The starting design is a 77-residue minibinder that lays two helices, a small sheet and their connecting loops against riboflavin kinase from a Clostridiales bacterium. All structures and binding effects described here are computed predictions, not experimental observations.

Target sequence: MEVHRRNEAFVPLPFTVAGTVIRGKQLGSRLGFPTANIRYDMQRGSWPKDGVYAGLACLGEQLYLCVLNQGKHPTSPEGQPTVEAHLLDYAGGELYGRQITLEYLHYLRPETAFASLDELKNQLAQDLQNARRWAQHSGIAPGKA

Starting binder sequence: MSKEARALELLEGPFTEEEVEEVSRLNELRARHRSEAEYIAELRRLGYEVEGVFPRPFYALYWVRRDGRERLVFAFK

The binder's first helix rests on target Pro12, Leu13 and Pro14 and reaches Trp134 and Ser138, while its Phe15 and Val20 meet target His137. Binder residues 56 to 59, with Phe74 and Phe76, cover a patch of the target that includes Leu56, Leu63, Glu103, Leu105 and Ile140. Each variant is made from the parent, the best design up to that point, and changes always refer to binder residues.

The first variant combines p.Glu4Leu and p.Val20Ile, in the first and second helices. Glu4 lies against target Pro14, and Val20 against target His137. The variant is predicted to leave the binder better able to bind. Both new residues keep the same partners, and larger nonpolar surfaces may cover the two rings better, though the contributions cannot be separated. Both changes are carried forward.

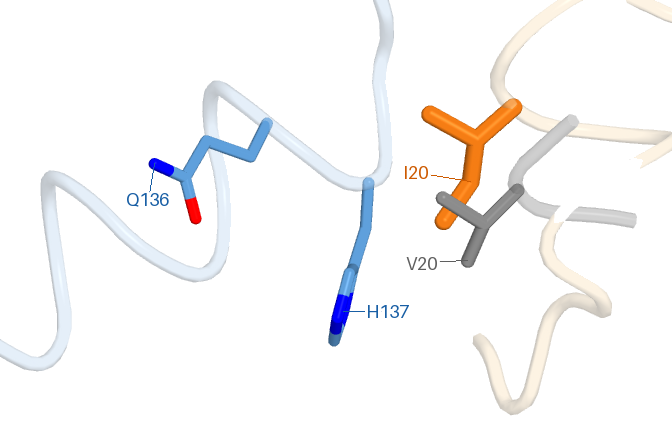
The p.Val20Ile change beside target Gln136 and His137, with the old side chain gray, the new one orange and target residues blue. In every panel, a dashed line is a polar contact in that particular model; only those that persist from model to model count as bonds in the text.

In the next variant, p.Ile20Val accompanies p.Phe58Arg. Ile20 contacts target His137, while Phe58 reaches from a loop to target Leu56, Cys58, Leu63, Thr101 and Glu103. Predicted affinity falls steeply relative to the parent. No reliable binding arrangement emerges. Since valine was tolerated in the starting design, suspicion falls on the charged arginine in a largely nonpolar site.

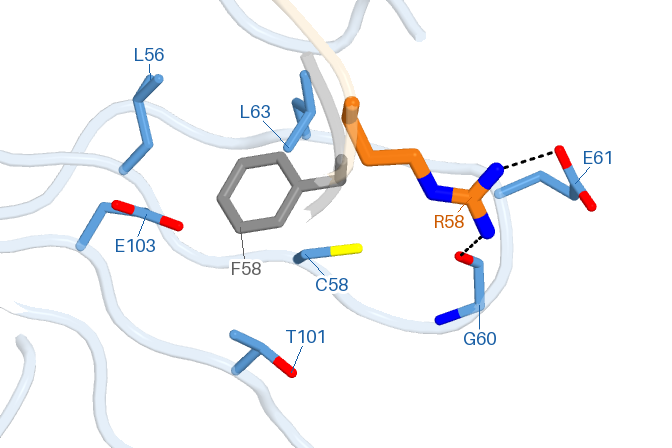
The p.Phe58Arg change with target Leu56, Cys58, Gly60, Glu61, Leu63, Thr101 and Glu103.

Another pairing is p.Ala5Phe with p.Phe58Val. Ala5 only grazes target Pro12 and Leu13, whereas Phe58 has the broad footing just described. Together they make the modelled interaction much weaker. The binder's placement becomes uncertain. Valine may be too short to replace the ring, or the new phenylalanine may crowd the first helix.

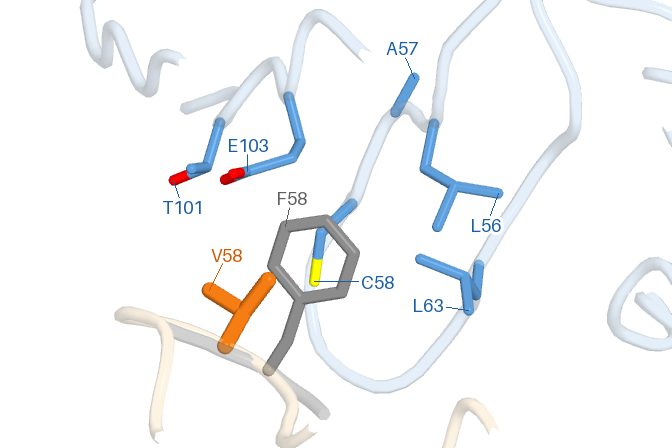
The p.Phe58Val change with target Leu56, Ala57, Cys58, Leu63, Thr101 and Glu103.

The changes p.Phe58Tyr and p.Phe74Met alter two rings that share target Leu56; Phe74, on the third strand, also touches target Leu105 and Ile140. Set against the parent, this variant's computed binding is far inferior. There is no dependable complex to inspect, but either an added hydroxyl or a flexible chain in place of a rigid ring could upset close packing.

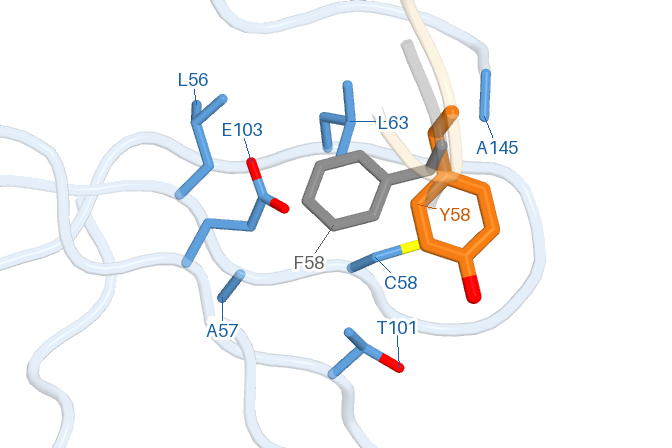
The p.Phe58Tyr change with target Leu56, Ala57, Cys58, Leu63, Thr101, Glu103 and Ala145.

With p.Glu9Ala and p.Trp63Leu, the residues replaced lie in the first helix and second strand, and neither touches the target consistently. Applied to the parent, the pair is predicted to favor binding. The new residues make no lasting contact either, so the interface offers no explanation; an effect on the binder's own fold is possible. Both changes are kept.

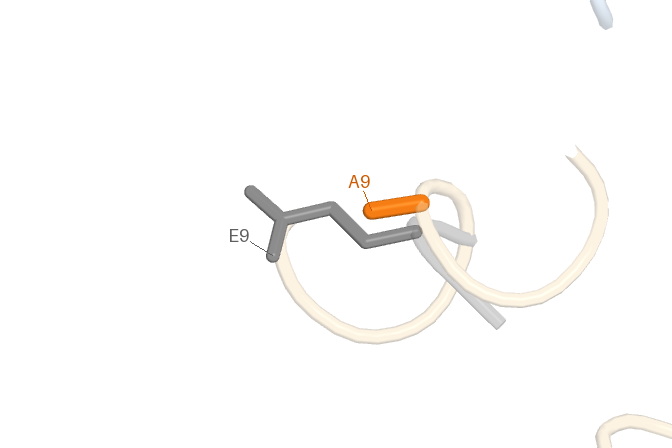
The p.Glu9Ala change, with no target residue near enough to be drawn.

The following variant carries p.Phe15Arg and p.Tyr59Val. Phe15 rests on target His137, and Tyr59, on the second strand, contacts target Leu56 and hydrogen-bonds to Glu103. The binder is expected to be far less able to bind. It finds no well-defined position. Valine cannot supply tyrosine's hydrogen bond, and arginine may suit the histidine poorly, so either change could be responsible.

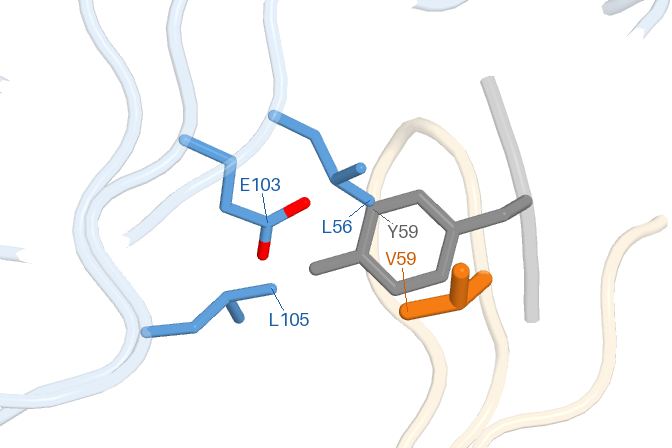
The p.Tyr59Val change with target Leu56, Glu103 and Leu105.

A single change, p.Leu61Phe, enlarges a second-strand residue that has no regular contact with the target. Computed affinity decreases sharply from that of the parent. The new ring reaches target Leu105, but binder Phe74 loses that same residue and binder Phe76 loses target Leu56. In these surroundings, the ring seems to compete with its aromatic neighbors.

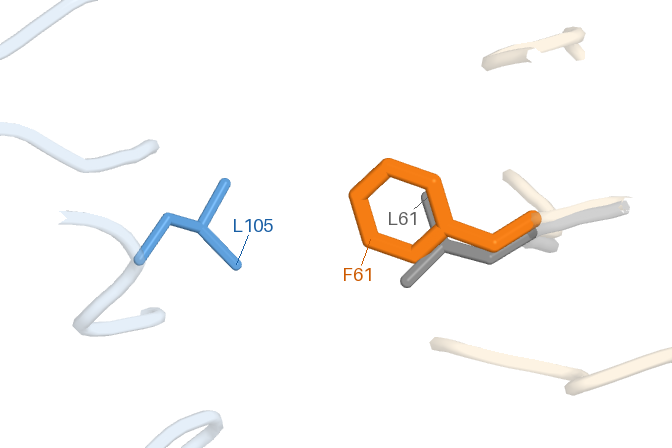
The p.Leu61Phe change beside target Leu105.

Next, p.Glu12His is joined to p.Phe58Tyr. Glu12, in the first helix, hydrogen-bonds to target His106, and Phe58 sits on the patch around target Leu56 and Cys58. The predicted interaction is much weaker than the parent's. No convincing pose is obtained. Histidine may fail to replace the carboxylate's bond, and the tyrosine hydroxyl may again be hard to accommodate.

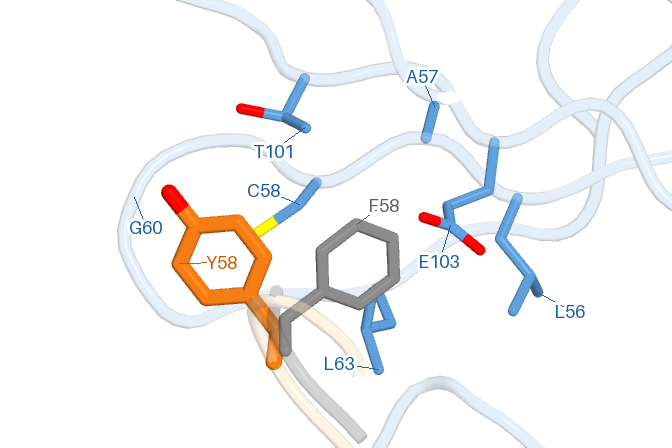
The p.Phe58Tyr change with target Leu56, Ala57, Cys58, Gly60, Leu63, Thr101 and Glu103.

A related variant pairs p.Glu12Phe with p.Phe58Tyr, replacing the same partners of target His106 and the Leu56 patch. Its modelled binding proves far inferior to the parent's. The complex is again unresolved. Tyr58 is common to three heavy losses, which implicates it without isolating it, and phenylalanine at position 12 also forfeits a hydrogen bond.

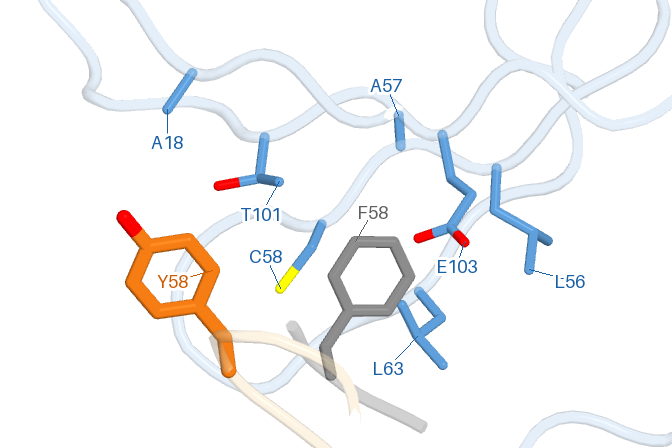
The p.Phe58Tyr change with target Ala18, Leu56, Ala57, Cys58, Leu63, Thr101 and Glu103.

Two arginines enter with p.Asn27Arg and p.Phe76Arg. Asn27, in the second helix, hydrogen-bonds to the backbone of target Gly139, and Phe76, on the third strand, lies on target Leu56, Leu63 and Ile140. In the prediction, the pair favors binding. Arg27 preserves the bond and adds contact with target Ala141. Arg76 bonds to the backbone of target Glu61 and Pro142 while lying against Leu63 and Ala145. Arginine plausibly suits these loops because its stem can pack while its tip donates hydrogen bonds to carbonyls. Binder Phe58 also shifts from target Leu56 toward Glu61. Both changes pass into the parent, with the credit undivided.

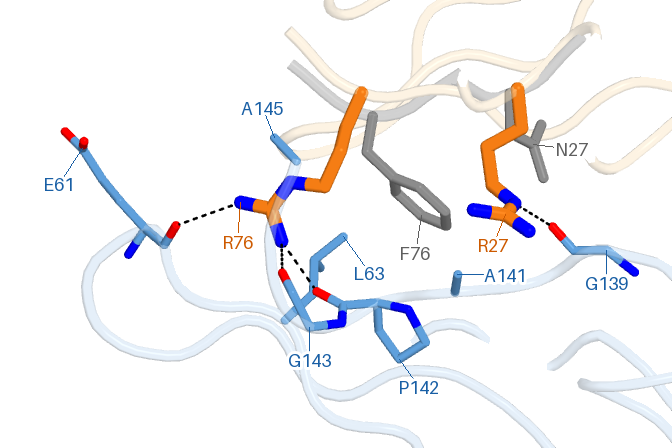
The p.Phe76Arg and p.Asn27Arg changes with target Glu61, Leu63, Gly139, Ala141, Pro142, Gly143 and Ala145.

The combination of p.Phe15Glu and p.Ile20Thr alters both residues that cover target His137, with Phe15 now also touching target Ser138. The variant is predicted to leave the binder much less able to bind. No trustworthy arrangement remains, probably because smaller, more polar side chains strip the nonpolar cover from this part of the target helix.

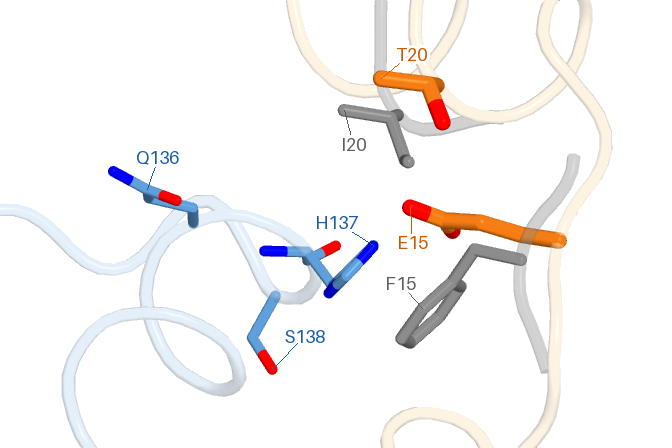
The p.Phe15Glu and p.Ile20Thr changes with target Gln136, His137 and Ser138.

In another variant, p.Pro57Ala comes with p.Arg76Glu. Pro57 contacts target Thr101 and Glu103 from a loop, and Arg76 bonds to the backbone of target Glu61 and Pro142. Expected affinity drops markedly below the parent's. Ala57 has no persistent contact. Glu76 touches target Leu63 and Pro142 and bonds to the Gly143 backbone, but a carboxylate cannot donate arginine's hydrogen bonds. Losing proline may also loosen the loop.

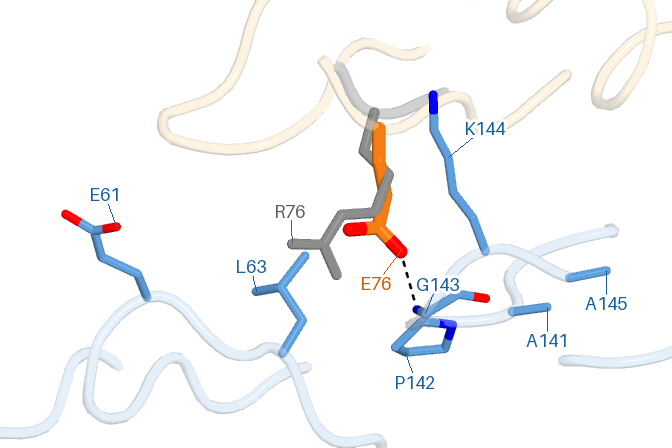
The p.Arg76Glu change with target Glu61, Leu63 and Ala141 through Ala145.

The changes p.Phe15Ser and p.Tyr59Gln replace the ring on target His137 and Ser138 and the ring that spans target Leu56, Leu63 and Glu103. They make the computed interaction far weaker. The binder cannot be placed with any assurance. Glutamine can form hydrogen bonds, but neither it nor serine offers an aromatic face, so lost packing is a likely cause.

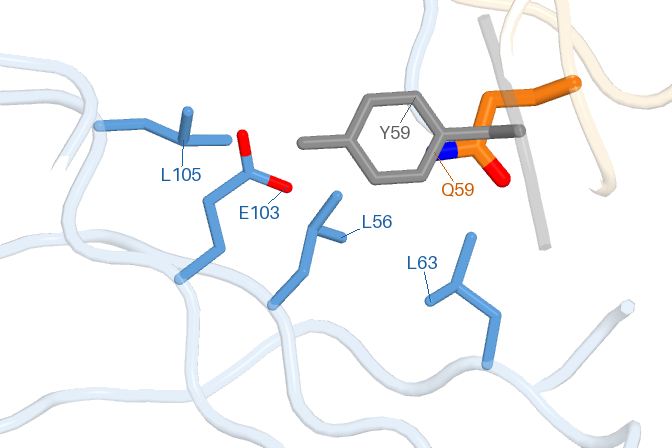
The p.Tyr59Gln change with target Leu56, Leu63, Glu103 and Leu105.

On its own, p.Ser24Glu places a charge in the second helix, where serine makes no sustained target contact. Compared with the parent, its predicted binding is greatly inferior. Glu24 just brushes target Gln136, while binder Ala5, Glu12 and Phe15 lose contact with target Pro12, His106 and Ser138, respectively. This suggests a shift of the binder, though the local contact does not explain so large an effect.

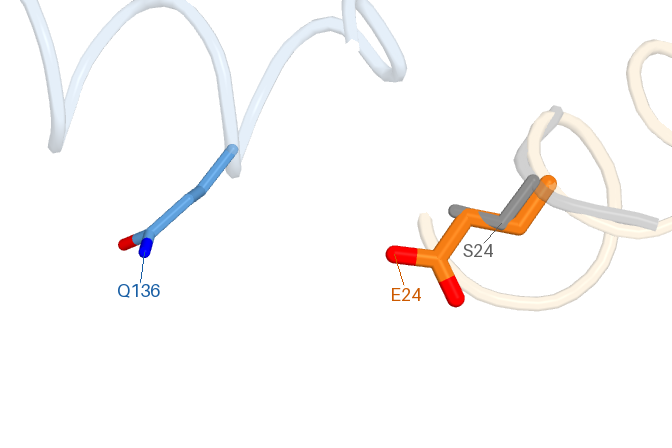
The p.Ser24Glu change beside target Gln136.

The change p.Leu61Phe is now applied to the current parent, in which Leu61 still lacks a steady target partner. Here it is predicted to favor binding. Phe61 settles on both target Leu105 and Ile140, and binder Phe74 gains target Pro142, although binder Leu8 leaves target Leu105. This parent differs from the earlier one only by Arg27 and Arg76, so removal of the Phe76 ring may have made room for a ring at position 61. The change is retained.

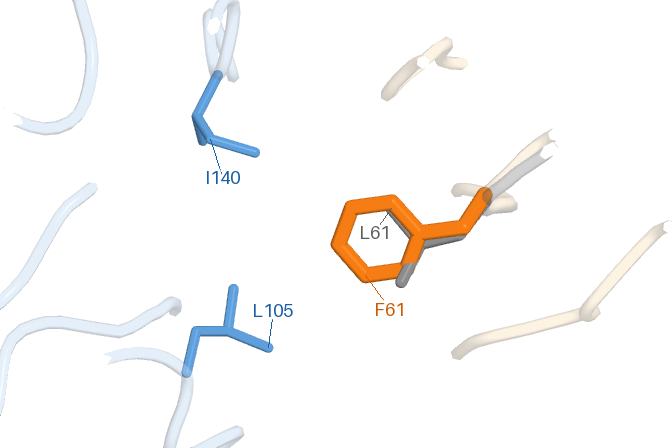
The p.Leu61Phe change with target Leu105 and Ile140.

A further variant combines p.Ala60Thr and p.Phe74Val. Ala60, on the second strand, has no stable target contact, while Phe74 now touches target Leu56, Leu63, Ile140, Ala141 and Pro142. The binder is expected to be much less able to bind. Thr60 finds no partner, and Val74 retains only Ile140. A short side chain probably leaves this hydrophobic patch underfilled, although the threonine may contribute.

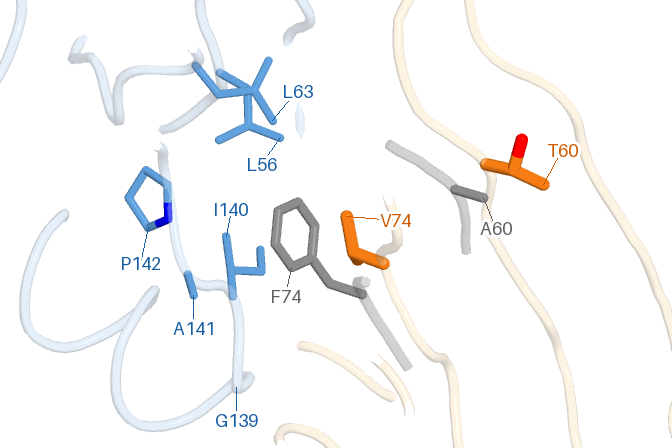
The p.Phe74Val and p.Ala60Thr changes with target Leu56, Leu63 and Gly139 through Pro142.

The pair p.Arg56Lys and p.Phe58Arg alters the first strand and the adjoining loop. Arg56 lies on target Pro14, hydrogen-bonds to Thr16 and forms a salt bridge with Glu103; Phe58 now contacts target Cys58 and Glu61. Modelled affinity decreases greatly against the parent. Lys56 keeps only the salt bridge. Arg58 bonds to the target's Gly60 backbone and touches Glu61 and Leu63, but binder Tyr59 loses its bond to target Glu103. Preserving charge at position 56 apparently does not preserve the surrounding network, though either change may disturb it.

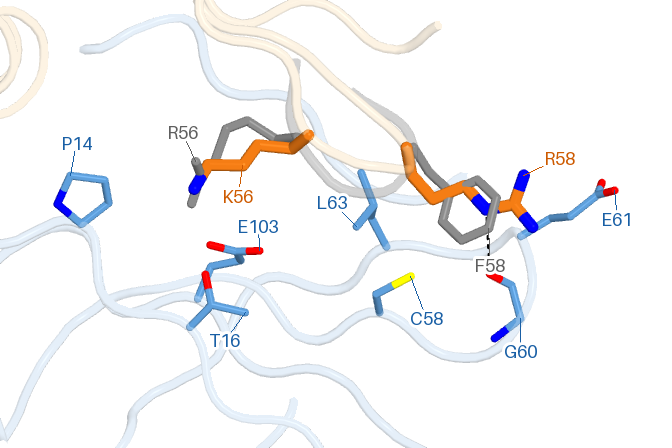
The p.Phe58Arg and p.Arg56Lys changes with target Pro14, Thr16, Cys58, Gly60, Glu61, Leu63 and Glu103.

The best design overall carries p.Glu4Leu, p.Glu9Ala, p.Val20Ile, p.Asn27Arg, p.Leu61Phe, p.Trp63Leu and p.Phe76Arg. It is predicted to bind far better than the starting design, with a confidently modelled interface.

Final binder sequence: MSKLARALALLEGPFTEEEIEEVSRLRELRARHRSEAEYIAELRRLGYEVEGVFPRPFYAFYLVRRDGRERLVFARK

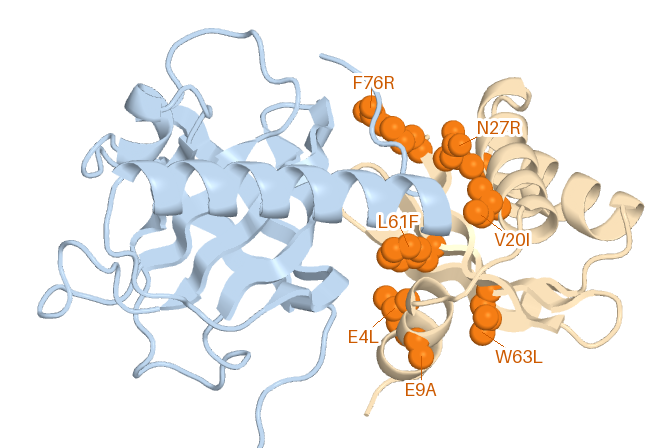
The whole final complex, with the target pale blue, the binder pale orange and side chains that differ from the start as orange spheres.

The predictions favor an aromatic center, with binder Phe58, Tyr59 and Phe74 covering the target surface around Leu56, Cys58, Leu63 and Ile140. Target Glu103 is well served by a hydrogen bond from Tyr59 and a salt bridge from Arg56. A further ring at binder position 61 helps against target Leu105 and Ile140, but only in the design with arginines at 27 and 76, whose long side chains reach the backbone of the target's loops. Along the binder's helices and the loop between them, the favored design keeps leucines at 4 and 8 on target Pro14, Phe15 and Ile20 on target His137, and Glu12 bonded to target His106.

The predictions disfavor small or polar replacements for the interface rings, even tyrosine at binder position 58, as well as glutamate at 24 and a sheet crowded with rings at 61, 74 and 76 together. Variants with glutamate at 76 or lysine at 56 also fare poorly. Most of these warnings come from paired changes, so they apply more firmly to the combinations than to any single residue.